A site made largely of loops offers a binder little to bury. On this DUF2188 domain-containing protein from Pseudonocardiaceae, the surface in question consisted mostly of glycines, exposed backbone and polar or charged side chains, so a binder had to compete with water for nearly every contact. The effects reported here come from a structural model and, though plausible, have not been verified by experiment.

The target sequence was: MPTRHVRPDDSDRGGWVVATSRDSDSVESHATTQGEAVERARRALLDQGGGPLLVHGTDGNVREERSVG

The starting design, an 82-residue minibinder, was: MSKKLEKKLFKEFQDVSGEIDQLMKLFEIGAATKETRKRLLKLIKEAKKLKKKLAGASPARRKFVKDVFKEVSDFYKEYLKQ

This is the structural model for those sequences.
């Protein structure tokens, strides 16, 4: 099953990115709010038949894990 | 302020804004409790303190802080003002 990560943007821009992995080139989109990033990740997972959604803090640690779908 | 301290404070602000976002969602879906409201107001107060400390931050970081508070202000009018 595909995974989506919602993690902080490390740049001065801030905000949150939706990514398929922890790698920098896996970013699909950027949102100002964590809530919007989560909704985008949820939608993407639903479109692909479900899967894990992981939300990270600024320390890189997973703060929340959901099963979507 | 030093670049290192600015980055630390900004990371703290990002984490606080993330929790604020999650609590605001609970109000939007009708799942908020009295404790949700109390926690959210505490986090907004903490975010205000961090905003003040970040007044000398880079323009991009200040813009992010401003955008977060615009969202919080709109939310407050809609869900907390009663």
């Amino acid at each position: 099953m595909p995974t989506r990560h919602v993690r902080p943007d490390d740049s001065d821009r801030g905000g949150w990115v939706v990514a398929t992995s922890r790698d920098s080139d896996s970013v699909e989109s950027h949102a100002t709010t964590q809530g919007e990033a989560v909704e985008r990740a949820r939608r993407a997972l639903l479109d692909q038949g479900g899967g894990p959604l992981l939300v990270h803090g600024t320390d890189g640690n997973v703060r929340e894990e959901r099963s979507v779908g | 302020m030093s670049k290192k301290l600015e980055k630390k404070l900004f990371k703290e602000f990002q984490d606080v804004s993330g929790e604020i976002d999650q609590l605001m969602k609970l109000f939007e879906i009708g799942a908020a409790t009295k404790e949700t409201r109390k926690r959210l107001l505490k986090l907004i107060k903490e975010a205000k303190k961090l905003k003040k400390k970040l007044a000398g931050a880079s323009p991009a970081r200040r813009k992010f802080v401003k955008d977060v508070f615009k969202e919080v202000s709109d939310f407050y009018k809609e869900y907390l003002k009663q």

The binder engaged the target chiefly through its first and third helices. Each candidate was made from, and compared with, the best design so far, termed the reference.

The first candidate changed F to Y at position 64, where the third helix rested against target G14, G15 and T32. The binder ended up binding worse in the prediction. Tyrosine kept these contacts and added a hydrogen bond to the T32 backbone, which perhaps did not repay the cost of desolvating its hydroxyl.

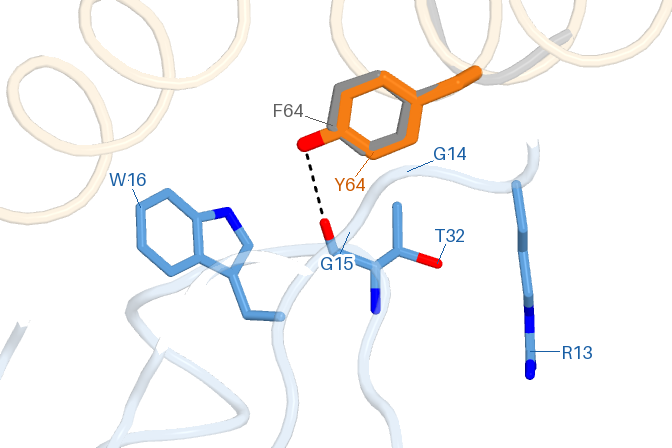
F to Y at position 64, with the old side chain gray, the new one orange, and target R13 to W16 and T32 blue. The close-ups each come from a single predicted structure, whose polar contacts are dashed; a bond that most other predictions lack is treated as absent in the text.

D21, on the binder's first helix, touched target T33 and Q34 and hydrogen-bonded to the Q34 backbone. After D to E at position 21, predicted binding deteriorated sharply. No reliable pose emerged; the extra methylene may have carried the carboxylate past its backbone partner.

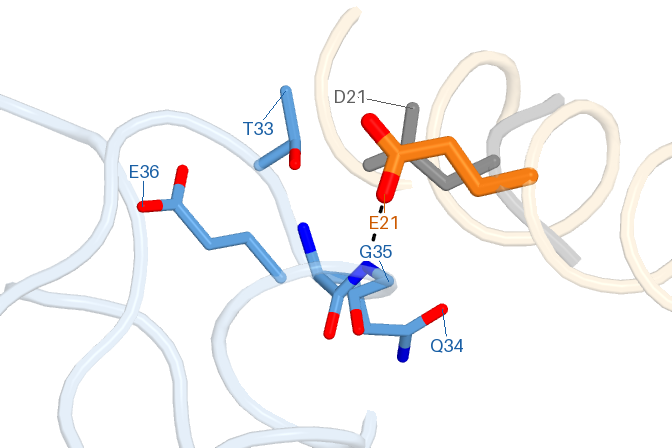
D to E at position 21, beside target T33 to E36.

The neighbouring Q22 hydrogen-bonded to target Q34 and E64. After Q to I at position 22, the binder likely bound far more loosely, and it could not be placed with confidence. A branched hydrocarbon presumably suited these polar surroundings poorly.

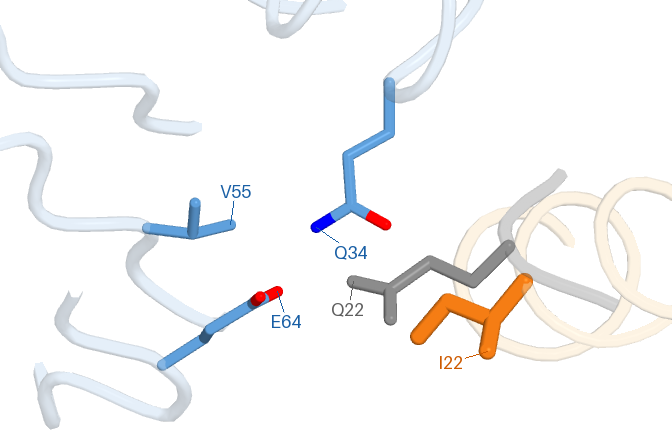
Q to I at position 22, with target Q34, V55 and E64.

Binder K11 lay against target T58. Upon K to R at position 11, the complex was predicted to form more readily, and this candidate became the reference. Arginine retained the T58 contact, and both it and binder K7 gained salt bridges to target D10. Its longer reach and broad guanidinium group probably let it serve both partners.

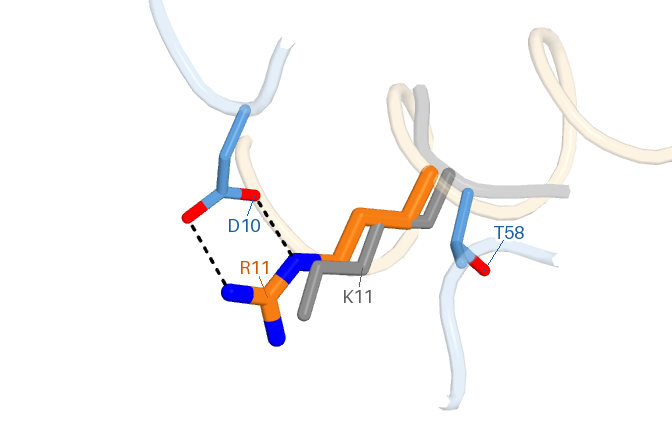
K to R at position 11, with target D10 and T58.

With D to E at position 67, where the third helix only grazed target T32, affinity was expected to stay put. Glutamate made equally little contact and was not kept.

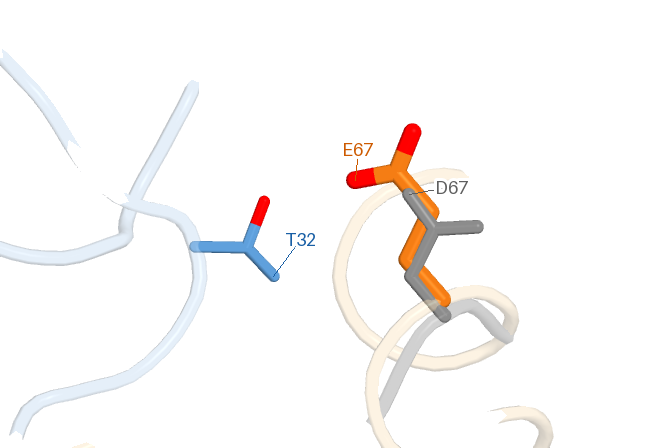
D to E at position 67, near target T32.

As for A to K at position 60, where alanine met target D12, the modelled binder bound about as well as before. Lysine touched D12 without forming a salt bridge, and the reference stood.

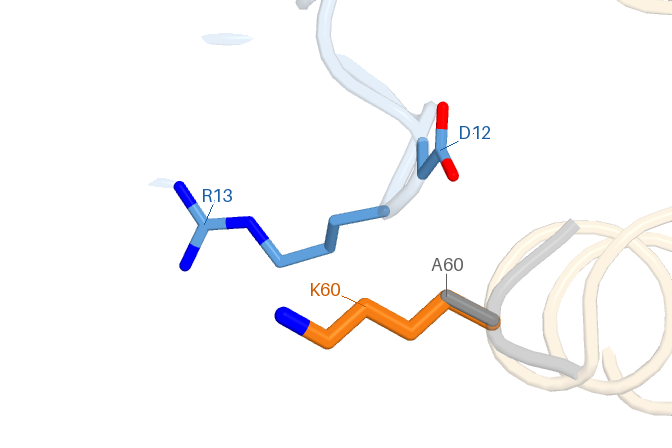
A to K at position 60, with target D12 and R13.

The ring of binder F10 lay on target G14. Computed binding after F to Y at position 10 deteriorated greatly, leaving no dependable pose. There may have been no room to extend a rigid ring so near the loop.

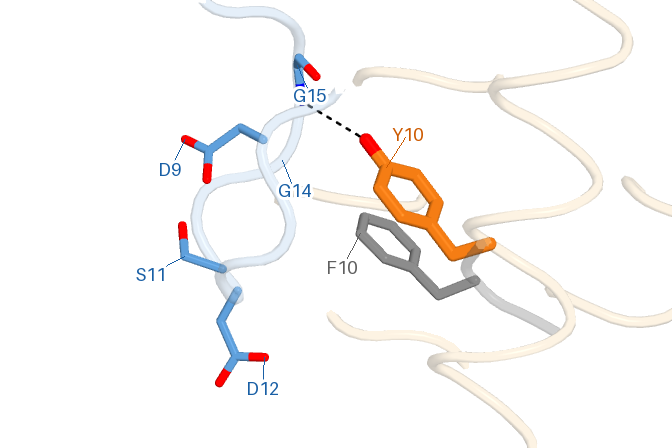
F to Y at position 10, with target D9, S11, D12, G14 and G15.

After R to L at position 11, which replaced the arginine spanning target D10 and T58, the binder likely bound much more loosely. Its placement became uncertain, plausibly because leucine offered neither the reach nor the positive charge suited to this acidic loop.

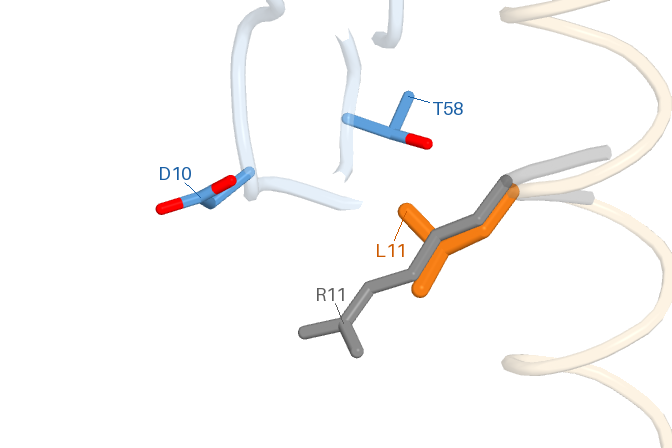
R to L at position 11, with target D10 and T58.

Binder R61 held target D12 through packing, a salt bridge and a hydrogen bond between backbones. Upon R to Q at position 61, the modelled complex formed far less readily. No clear binding mode remained, suggesting that a shorter, neutral amide could replace neither the charge nor the packing surface.

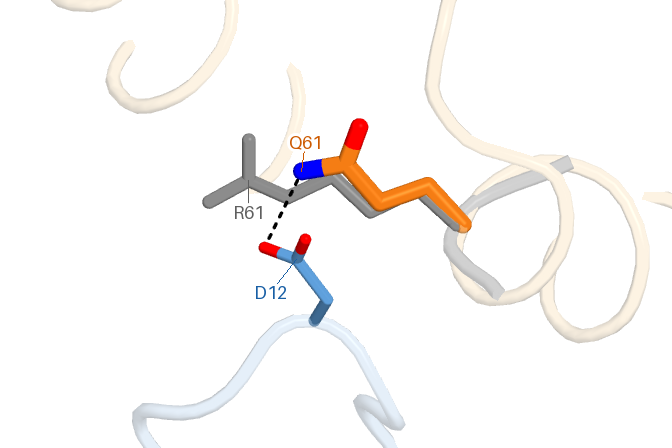
R to Q at position 61, beside target D12.

Binder K25 had paired with target E39 in the starting design but had no stable partner in the reference. With K to E at position 25, predicted affinity increased greatly, and the substitution was carried forward. Glutamate formed a salt bridge with target R66, while binder D21 gained a hydrogen bond to the target G35 backbone. The new ion pair probably seated this end of the helix more firmly.

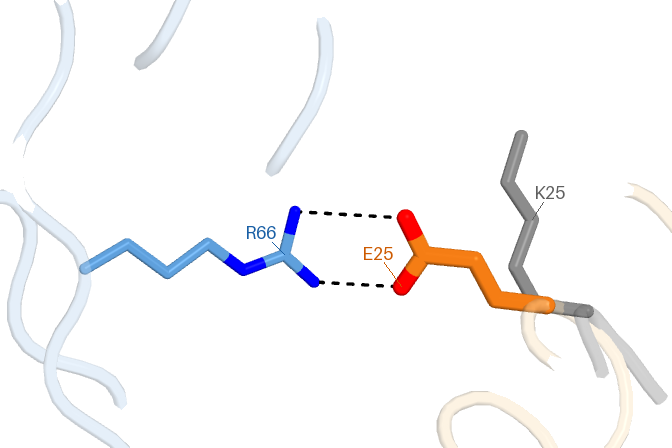
K to E at position 25, with target R66.

D to E at position 67 was then tried on the new reference, where aspartate still only brushed target T32. The binder ended up with about the same predicted binding. Glutamate now packed against T32, apparently to little benefit, and was not retained.

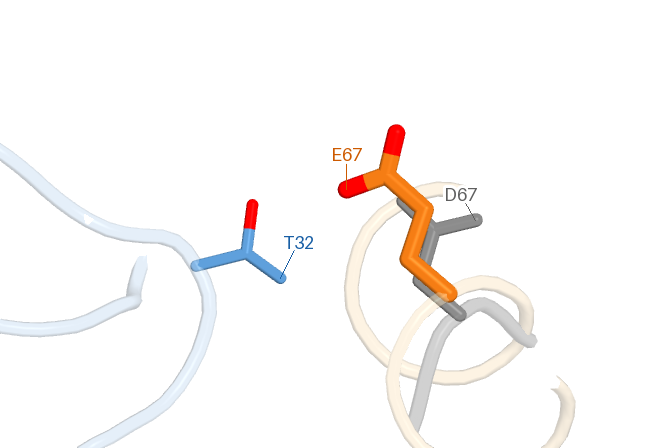
D to E at position 67, beside target T32.

Binder Q22 at this stage hydrogen-bonded to target Q34 alone. Modelled binding after Q to V at position 22 deteriorated severely. Valine scarcely reached Q34, binder D21 lost its hold on that residue, and the bridge from binder E25 to target R66 disappeared. Like isoleucine, valine is nonpolar and β-branched, and it may have disturbed the seating of the helix.

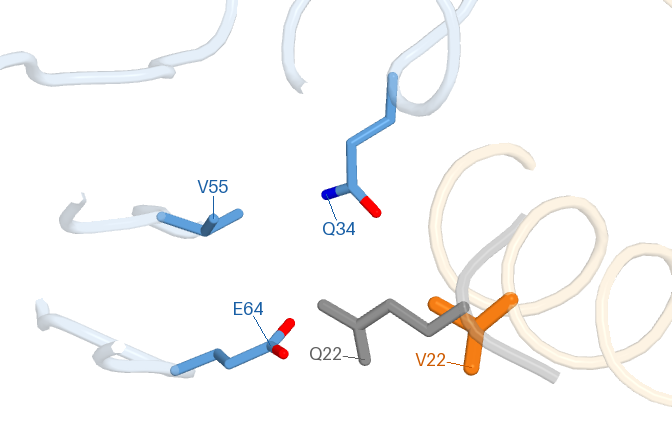
Q to V at position 22, with target Q34, V55 and E64.

After F to K at position 64, replacing the ring over target G14, G15 and T32, the binder likely bound far more loosely and had no trustworthy pose. Together with the tyrosine result, this suggested that the flat glycine surface favored a wholly nonpolar ring.

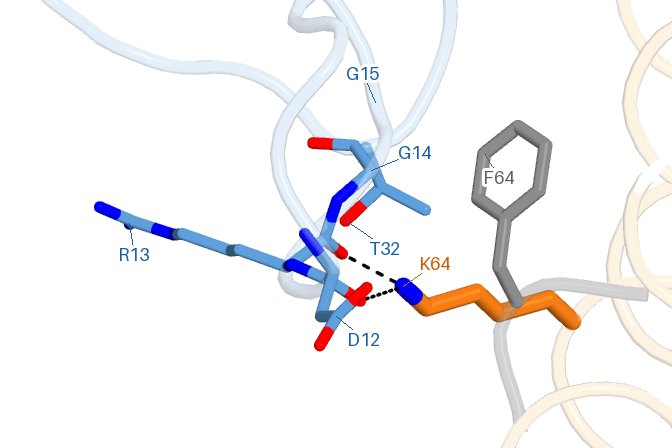
F to K at position 64, with target D12 to G15 and T32.

Upon F to Q at position 10, where the ring had contacted target G14, the complex was computed to form more readily, giving a new reference. Glutamine hydrogen-bonded to the target S11 backbone and binder F64 gained contact with target R13, although binder Q22 lost its hydrogen bond to target Q34. A flexible amide could presumably adapt to the loop where the rigid tyrosine could not.

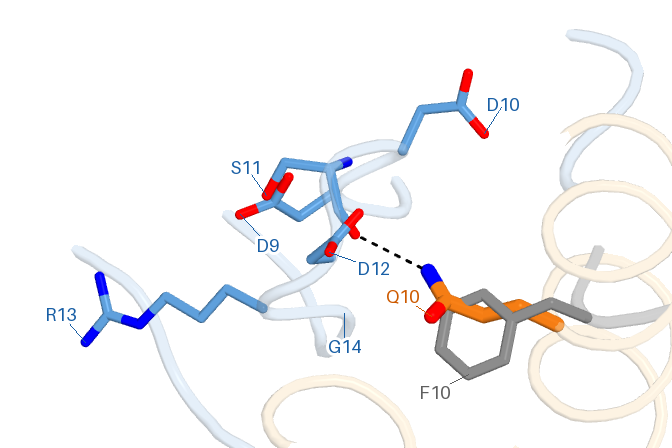
F to Q at position 10, with target D9 to G14.

With K to S at position 66, a third-helix site lacking any lasting target contact, affinity was predicted to stay put. Serine found no partner either, and the reference was unchanged.

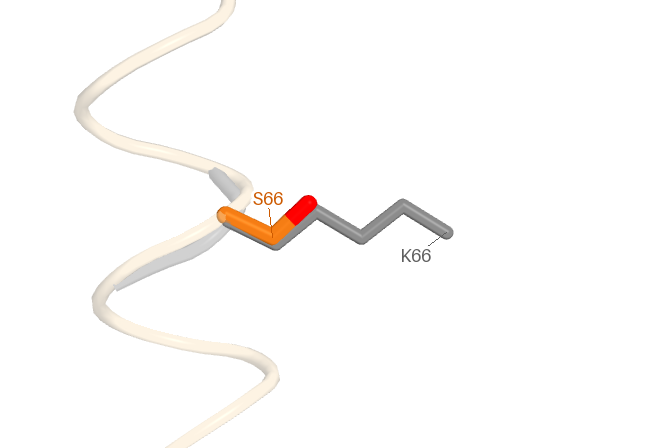
K to S at position 66, with no target residue near enough to draw.

By now binder D21 touched target Q34 and G35 and hydrogen-bonded to the backbone of both. With D to T at position 21, the binder ended up binding worse in the model. Threonine kept only the packing against Q34, and binder Q14 lost its bond to the target D9 backbone. A hydroxyl was probably a poor substitute for a carboxylate facing the free amides at the start of a target helix.

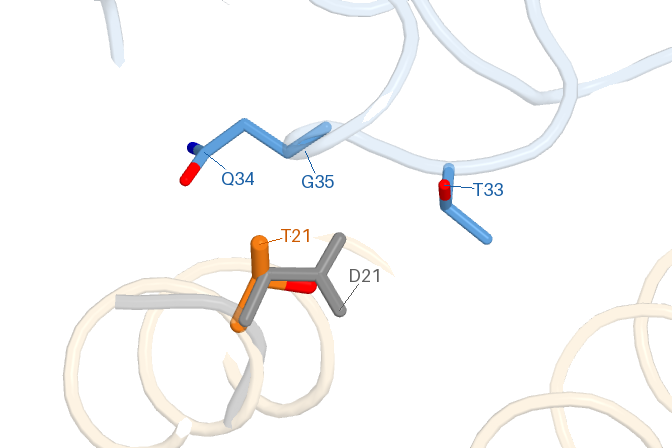
D to T at position 21, with target T33, Q34 and G35.

Binder Q14 hydrogen-bonded to the backbone of target D9 and G15. Predicted binding after Q to R at position 14 deteriorated steeply, with no credible arrangement of the complex. Glutamine both donates and accepts hydrogen bonds, whereas the bulkier arginine side chain only donates, which may explain the loss.

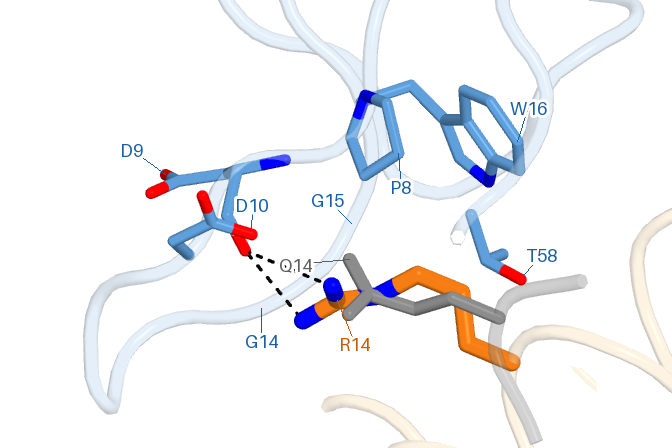
Q to R at position 14, with target P8 to D10, G14 to W16 and T58.

After D to Q at position 21, again replacing the aspartate bonded to target Q34 and G35, the binder likely bound much more loosely and could not be reliably positioned. Read alongside glutamate and threonine, this implied that both short length and negative charge mattered.

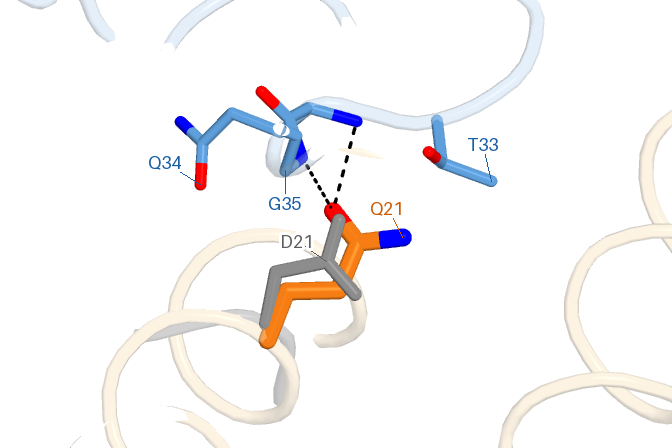
D to Q at position 21, with target T33, Q34 and G35.

Upon R to Y at position 61, where arginine was paired with target D12, the predicted complex formed less readily. Tyrosine kept the backbone hydrogen bond and lay against target D12 and G14, but the salt bridge was gone. Binder K7 gained bonds to target D10 and D12, and binder Q14 touched target P8; meanwhile binder Q10 released target S11, and binder S58 and A60 released D12. Aromatic packing may have compensated in part, as glutamine had not.

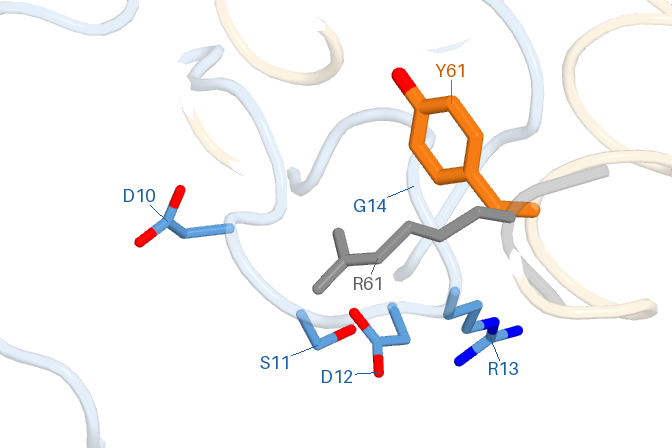
R to Y at position 61, with target D10 to G14.

The best design thus combined K to R at position 11, K to E at position 25 and F to Q at position 10. It was predicted to bind far better than the starting design, through a confidently modelled interface.

Its sequence was: MSKKLEKKLQREFQDVSGEIDQLMELFEIGAATKETRKRLLKLIKEAKKLKKKLAGASPARRKFVKDVFKEVSDFYKEYLKQ

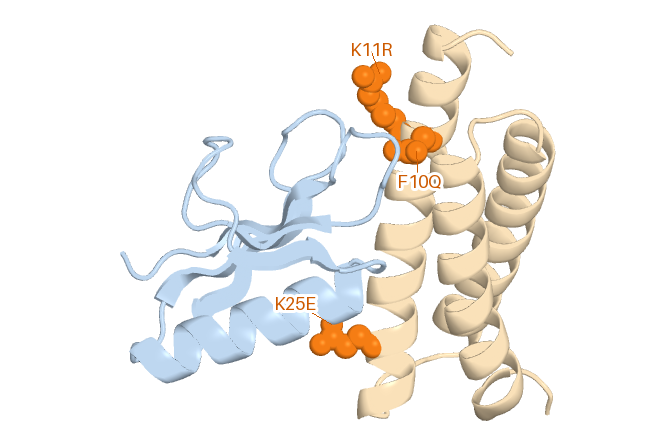
The final complex, with the target pale blue, the binder pale orange and the side chains that differ from the start as orange spheres.

Overall, the predictions favored a binder that met the target's exposed backbone with polar side chains of fitting length: glutamine at position 10 for target S11, glutamine at 14 for target D9 and G15, and aspartate at 21 for target Q34 and G35. Around these they favored locally matched charges, with arginines at 11 and 61 facing target D10 and D12, and glutamate at 25 facing target R66. Phenylalanine at 64 supplied a nonpolar cover for the glycines, and glutamine was preferred at 22, although its hydrogen bond did not persist. Binder D15, S58 and E71 also contacted the target but were never varied, and the substitutions tried at 60, 66 and 67 made little difference. The predictions argued against tyrosine at 10 or 64, lysine at 64, arginine at 14, β-branched hydrophobic residues at 22, loss of positive charge at 11 or 61, and lengthening or neutralizing the aspartate at 21.